The target is a TetR family transcriptional regulator C-terminal domain-containing protein from Actinomycetes.

Target sequence: MLGEGPCQGLPDGRVRGQDPIGHVQAARHYAERYRNLRQFYEAVFSALAERGELTSPIEPAALATMTIALINGLQQQWLFDRDSVNVEGAIRTFLLSIIPGLAA

Starting nanobody, numbered sequentially along the chain: QVKLEESGGGLVQAGGSLRLSCAASGRIDLGVVAGWFRQTPGKERELVAAILSDGGVPHYADSVKGRFTISRDNAKSTVYLQMNSLKPEDTAVYYCAAAPFGSALAYWGPGTQVTVSS

Here is the predicted structure of the unmutated complex.
Amino acid sequence: MLGEGPCQGLPDGRVRGQDPIGHVQAARHYAERYRNLRQFYEAVFSALAERGELTSPIEPAALATMTIALINGLQQQWLFDRDSVNVEGAIRTFLLSIIPGLAA
Amino acid sequence: QVKLEESGGGLVQAGGSLRLSCAASGRIDLGVVAGWFRQTPGKERELVAAILSDGGVPHYADSVKGRFTISRDNAKSTVYLQMNSLKPEDTAVYYCAAAPFGSALAYWGPGTQVTVSS
Repeated sequence: MLGEGPCQGLPDGRVRGQDPIGHVQAARHYAERYRNLRQFYEAVFSALAERGELTSPIEPAALATMTIALINGLQQQWLFDRDSVNVEGAIRTFLLSIIPGLAA
Repeated sequence: QVKLEESGGGLVQAGGSLRLSCAASGRIDLGVVAGWFRQTPGKERELVAAILSDGGVPHYADSVKGRFTISRDNAKSTVYLQMNSLKPEDTAVYYCAAAPFGSALAYWGPGTQVTVSS
């Protein structure tokens, strides 16, 4: 589970202070992490749009949400068919289609 | 495991400069986006600067434009934040973050304190 991977960069235990309500704290921590990831992608898309280097007319905030949704959806498919889904390749292809300069 | 670790924080007088570094170790992946967030007590983290891999297209928060410069060295898997003309308002814990391809979650460093005295 790439979005939920137990060993892969999760801030394990750092933000969990209350074990009896860990499920509520975990949901809050996931929401916070997705917001930060959206901020990353939105910042990049905004900068590219300002420089005329983005080939998509979609607003940067919407592109960021769409990119995260694409990542999550590909990871879900990969969980059920690991040999047929290339998550990184698909995301790279998508990003290259809207950021031609990334190929450099 | 990928680990991010910041360095270069400290105490500096207003108008001074600091350079933060963030190195990735283990299975390296600074990925698509690497950047810096900061957090002051009582506030949520805010994005300071972000930079795309290989594309070199930096983004800055309005409050730091013209004063801060983000860069990355892919050979060293390191991202830098050069902070010039520092103000007391820049006082915060600065966090390095990276969002690799194929992951919906960002990796975070433990943070480094920057304190700007007037």

Every structure and binding outcome here comes from computation, not from experiment.

The first mutant combines G55F and V57Y in the binder's CDR2 with A104S and Y107N in CDR3. V57 rests against target A47, L48 and R51, A104 grazes the target, and G55 and Y107 make no lasting contact. Following these mutations, the target is predicted to be bound about as well as by the starting design, which stays the template (the best design so far). F55 reaches target L102, but Y57 keeps only L48 and binder A99 loses target F40, so gains and losses may cancel.

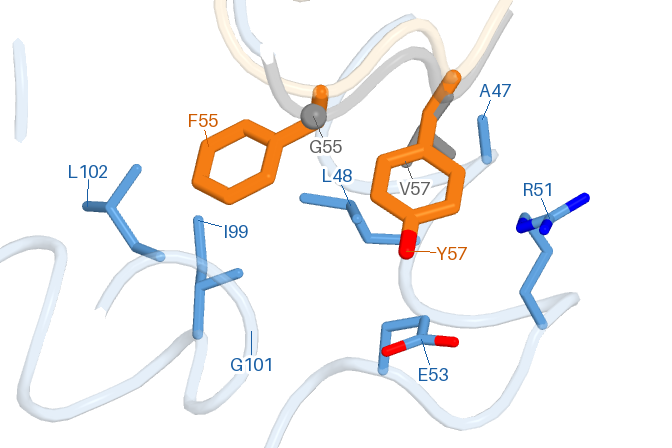
V57Y and G55F near target A47, L48, R51 and L102, with old side chains in gray, new ones in orange and target residues in blue. Only one of the repeated predictions is pictured each time, with dashes for its possible hydrogen bonds; the text goes by what most predictions agree on, which may be fewer bonds.

Next is H59W in CDR2, where the histidine lies against target A43 and hydrogen bonds to its backbone. The predicted verdict is essentially unchanged binding. Tryptophan keeps the packing without the hydrogen bond, so its broad ring may make up the difference.

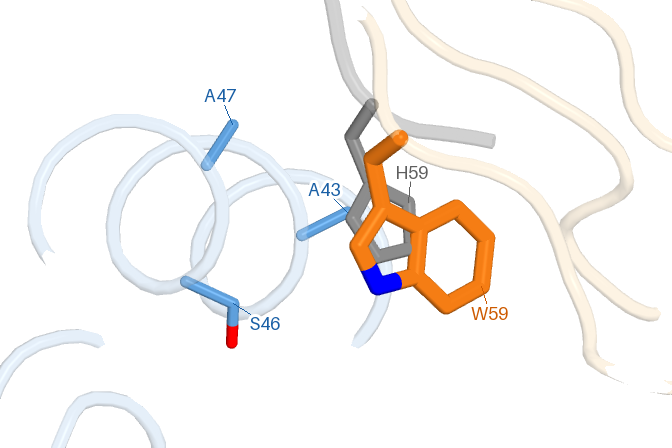
H59W beside target A43, S46 and A47.

V57A trims the valine touching target A47, L48 and R51, while L105I alters a CDR3 leucine lying against target R33. This form of the binder is expected to grip about as tightly as the template. A57 keeps only target L48 and I105 merely brushes L37, suggesting that neither original side chain is essential.

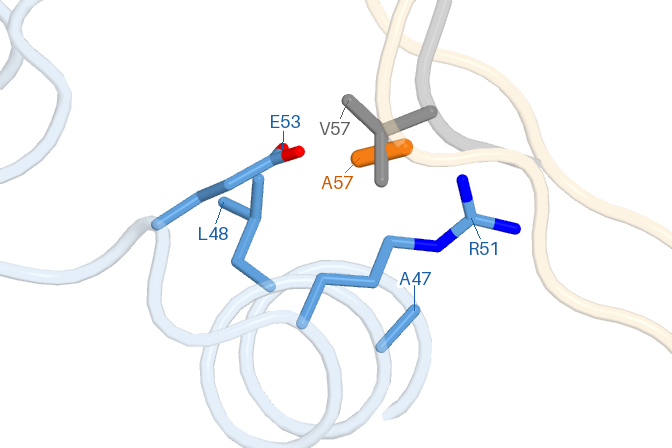
V57A among target A47, L48, R51 and E53.

A34S in CDR1 comes with A98S, A99R and S103N in CDR3. Binder A99 sits against target F40, which A34 and A98 only graze, and S103 skims target I71 and Q75. When these are introduced, the predicted complex is weaker. No reliable pose emerges, so the new contacts are unknown. A charged arginine beside the hydrophobic F40 is one suspect, but it isn't tested alone.

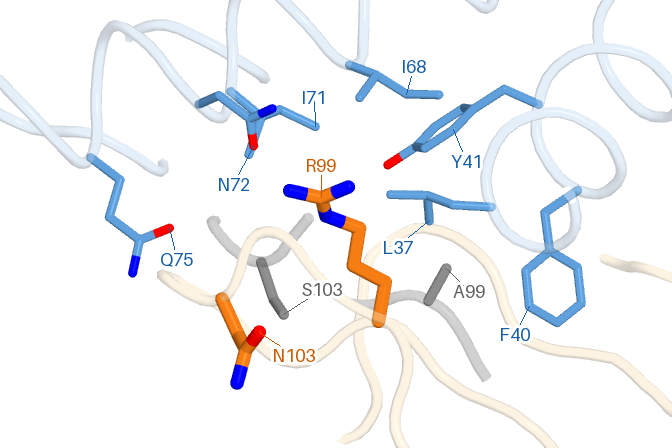
A99R and S103N with target L37, F40, Y41, I71 and Q75.

S103A and A104V change CDR3 neighbors that both lightly touch target I71 and Q75. In their presence, modelled binding appears largely unaffected. V104 now sits against target Y34 and Q75 while A103 stays marginal, so extra packing at this edge seems to be worth little.

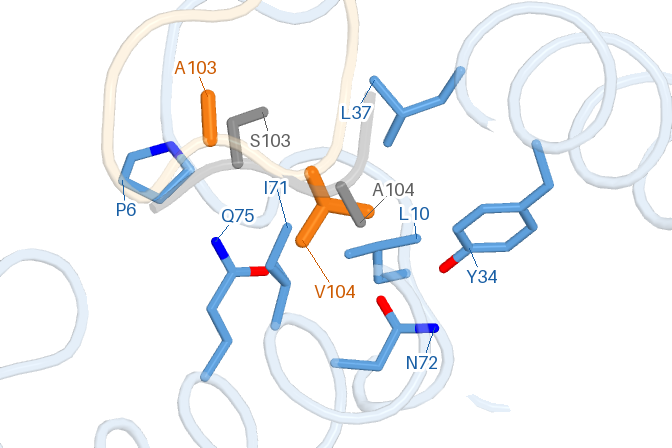
A104V and S103A near target Y34, I71 and Q75.

Also in CDR3, A97T replaces an alanine touching target F40, and P100L a proline with no stable contact. Following this pair, the target should be bound about as well as by the template, according to the prediction. T97 keeps F40, L100 finds no partner, and binder A99 picks up target Y41. Threonine apparently fits here.

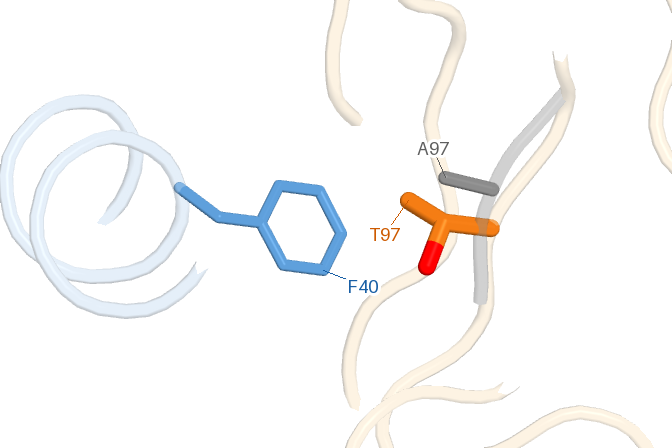
A97T next to target F40.

D54R changes a CDR2 aspartate with no steady partner, and L105N replaces the leucine against target R33. The computed verdict is improved binding, and this mutant becomes the template. R54 lies against target L102 and A104 and hydrogen bonds to their backbone, N105 hydrogen bonds to target R33, and binder V32 gains target L95. Arginine's reach suits exposed backbone carbonyls, and an amide can accept a hydrogen bond from R33, so either mutation could be responsible.

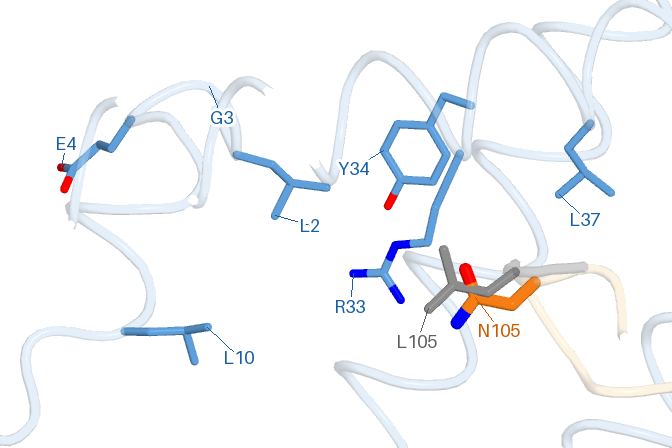
L105N near target R33, Y34 and L37.

A106M lengthens a CDR3 residue that only brushes target L37. The A106M form is predicted to grip more tightly, and it takes over as the template. Methionine settles against target N36, L37 and F40, and binder V32 gains target Y41. With only one mutation the credit is clear, and the flexible hydrophobic chain probably covers surface that alanine cannot reach.

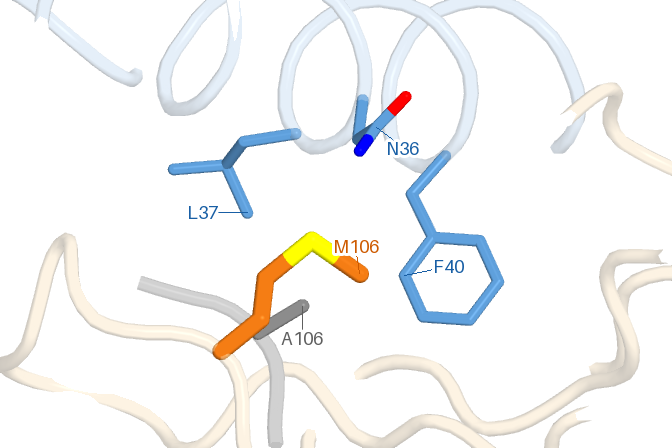
A106M with target N36, L37 and F40.

G102F and A104Y put aromatic rings into CDR3. The binder's G102 backbone hydrogen bonds to target Q75, and its A104 makes glancing contacts around target R33 and I71. When both are introduced, the modelled complex is weaker. F102 meets target Y41, V44 and L95, and Y104 meets R33, I71 and Q75, but the hydrogen bonds from binder positions 102 and 59 disappear. The rings may displace the loop, so more packing need not mean a better fit.

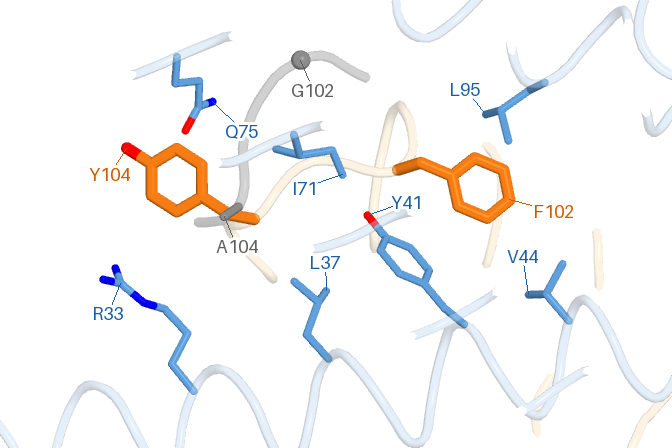
A104Y and G102F among target R33, Y41, V44, I71, Q75 and L95.

V57L extends the valine resting on target A47, L48 and R51. In its presence, predicted binding appears diminished. L57 keeps only R51, while binder V32 loses target Y41 and binder L52 loses target L102. Leucine's shape may shift CDR2, though size alone is a poor explanation, since tyrosine is tolerated in the first mutant.

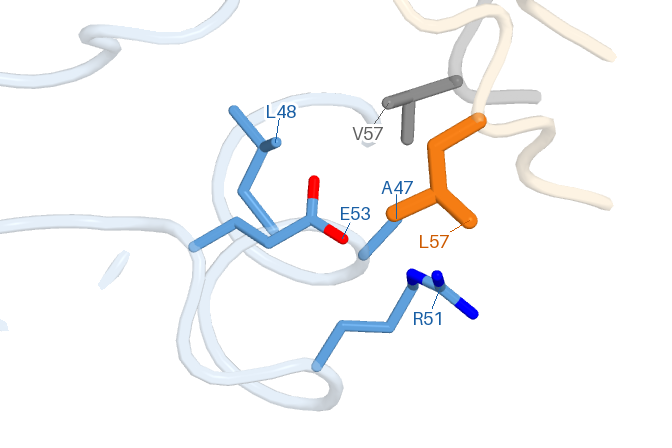
V57L beside target A47, L48 and R51.

A97I enlarges the alanine against target F40, and S103L the serine skimming target I71 and Q75. Following these mutations, the target is predicted to be bound far worse than by the template. Both positions keep the same partners, but the binder's framework suffers: F37 loses target F40, and E44 and R45 lose contacts with target R35. Isoleucine may crowd F40, although L103 could share the blame.

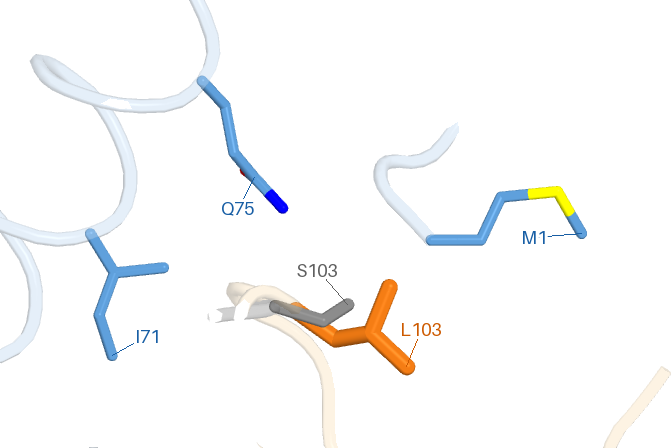
S103L near target I71 and Q75.

G35D adds a carboxylate in CDR1, where glycine just grazes target F40. The verdict from modelling is sharply reduced binding. D35 presses on F40, and binder F37 and L47 both lose that ring, though L47 gains a backbone hydrogen bond to target Q39. The glycine probably leaves room for F40, and aspartate brings both bulk and charge into a hydrophobic pocket.

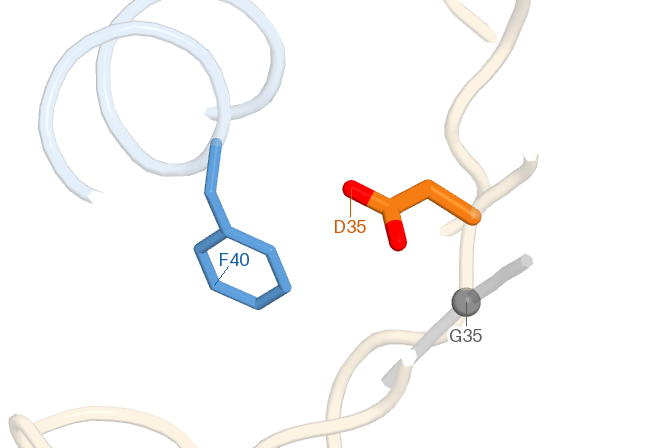
G35D next to target F40.

V57I is paired with A99E, changing the valine on target A47, L48 and R51 and the alanine on target F40. This form is expected to grip far less tightly. I57 keeps only R51, as leucine does. E99 touches target L37, F40 and Y41 and hydrogen bonds to Y41, but that may not repay the cost of burying a charge. Either mutation could be at fault.

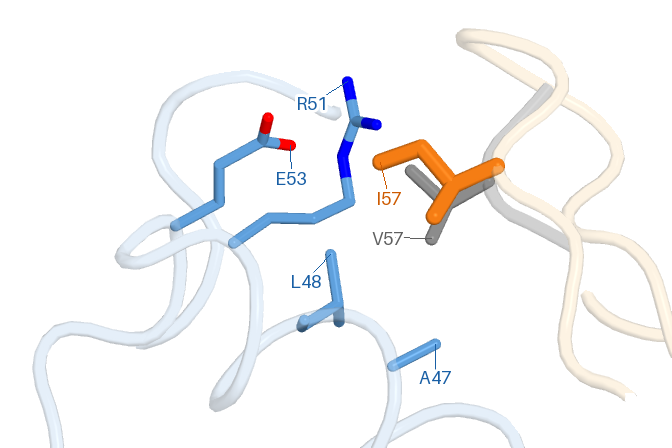
V57I beside target A47, L48 and R51.

A104G removes a lightly engaged binder methyl group, and M106Q replaces the methionine against target N36, L37 and F40. When they are introduced, the computed complex is weaker. Q106 retains only L37, and G104 remains marginal. A polar amide probably covers this patch less well than methionine, though glycine might also loosen the loop.

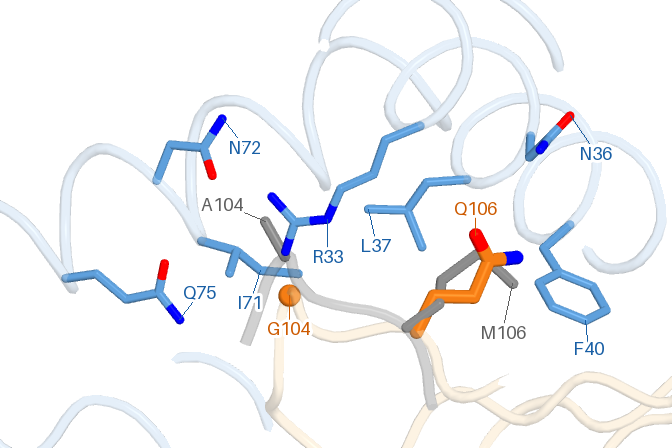
M106Q and A104G near target N36, L37, F40 and I71.

H59L replaces the histidine that lies against target A43 and hydrogen bonds to its backbone. In its presence, predicted binding appears greatly diminished. L59 leaves A43 for target V44 and A47, and binder V32 loses target Y41. Tryptophan does without the hydrogen bond on the earlier template, so the more likely need is a flat ring against A43.

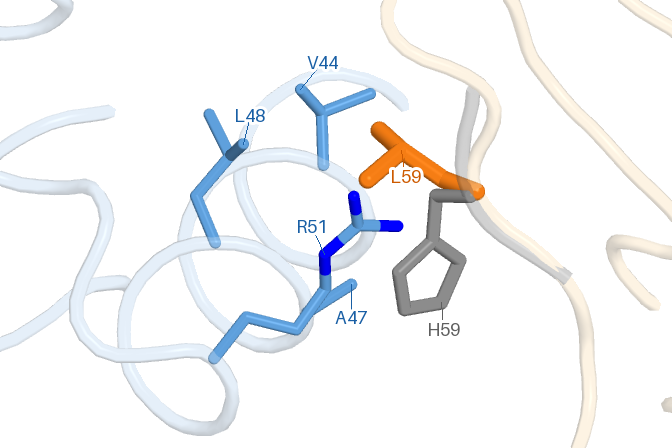
H59L with target V44, A47, L48 and R51, the old binder overlaid on the new pose.

A97V and S103Q again change the alanine on target F40 and the serine near target I71 and Q75. Following them, the target is expected to be bound worse than by the template. Their partners stay the same, but binder V32 loses target Y41 and binder L52 loses target L102. Crowding is possible at either site, although threonine, similar in size to valine, is tolerated at 97 on the earlier template.

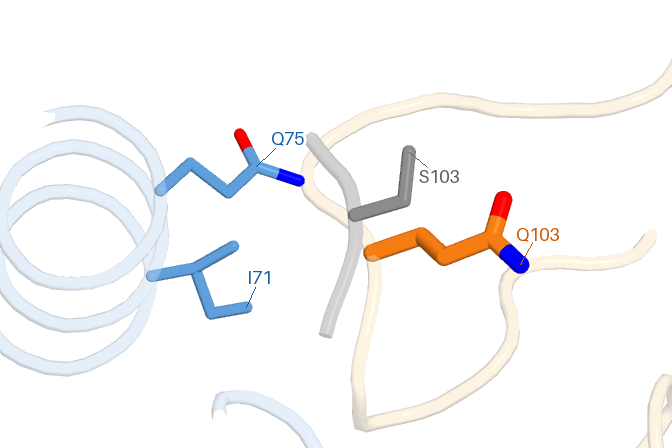
S103Q near target I71 and Q75.

L30R changes a CDR1 leucine with no lasting contact, and P58T a CDR2 proline that brushes target A47. The predicted verdict is improved binding, making this the new template. Neither position gains a contact. Elsewhere, binder R54 forms a salt bridge with target E53, binder F37 gains target Q39 and binder F101 gains target Y41, while binder V32 and L52 lose contacts. The effect is presumably indirect, and the contacts don't really explain it.

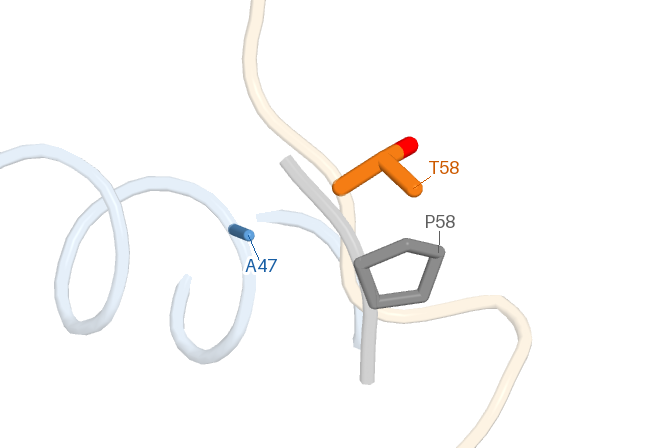
P58T beside target A47.

G55S and V57A in CDR2 come with A99L and S103T in CDR3. G55 grazes target R51, V57 rests on target A47, L48 and R51, A99 touches target F40, and the S103 backbone now hydrogen bonds to target Y41. This form is predicted to grip more tightly and becomes the template. L99 spans target L37, F40 and Y41, T103 keeps the hydrogen bond, S55 stays marginal and A57 keeps R51. Binder L52 gains target V44 and L48, while R54 loses its salt bridge. Leucine reaches the same patch as glutamate without a charge, which plausibly helps, but no mutation is isolated.

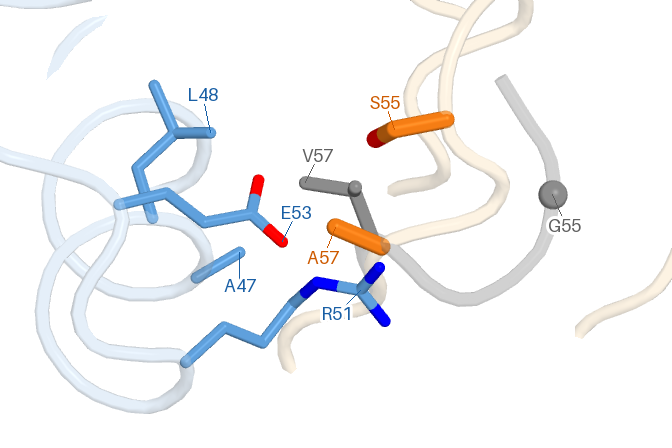
V57A and G55S near target A47, L48, R51 and E53.

L99F swaps the binder leucine against target L37, F40 and Y41 for an aromatic ring. When it is introduced, the modelled complex is hardly different, so the template keeps leucine. F99 touches the same residues, suggesting that either hydrophobic shape covers the patch adequately.

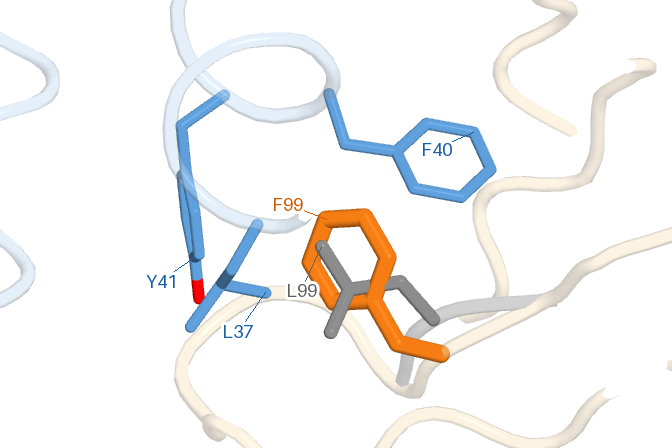
L99F against target L37, F40 and Y41.

The best design overall carries L30R, D54R, G55S, V57A, P58T, A99L, S103T, L105N and A106M. It is predicted to bind far better than the starting nanobody, with a confidently modelled interface.

Final sequence: QVKLEESGGGLVQAGGSLRLSCAASGRIDRGVVAGWFRQTPGKERELVAAILSRSGATHYADSVKGRFTISRDNAKSTVYLQMNSLKPEDTAVYYCAALPFGTANMYWGPGTQVTVSS

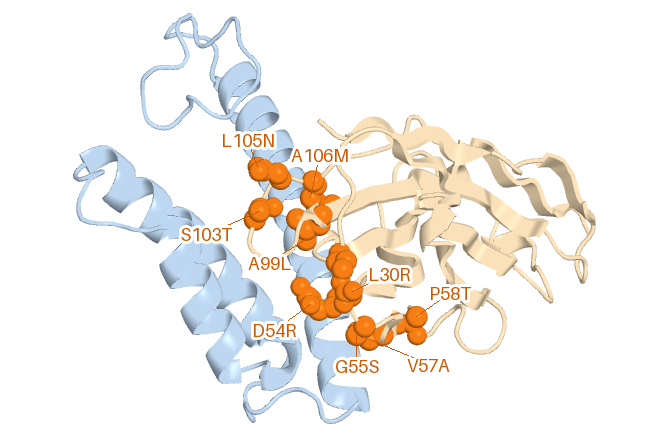
The whole final complex, with the target in pale blue, the binder in pale orange and side chains that differ from the start as orange spheres.

The predictions favor a hydrophobic pocket around target F40, formed by binder V33, F37, L47, A50, A97, L99 and M106. That means keeping glycine at 35 and a small residue at 97, with leucine or phenylalanine at 99 and methionine at 106 to reach target L37 as well. Binder F101 supplies an aromatic ring for the neighboring patch around target Y41, V44, F45 and L95, and binder L52 covers target V44 and L48.

Around that core, the models favor a ring at binder 59 against target A43, and alanine or valine at 57 near target R51. Polar contacts complete the interface: binder E44 pairs with target R35, R54 reaches the backbone of target A104, and the backbones of binder G102 and T103 hydrogen bond to target Y41.

The predictions argue most clearly against aspartate at binder 35 and leucine at 57 or 59, each tested alone. On the weaker evidence of combined mutations, they also disfavor a charge at 99, isoleucine or valine at 97, longer side chains at 103, glutamine at 106, and aromatic rings at 102 and 104 together.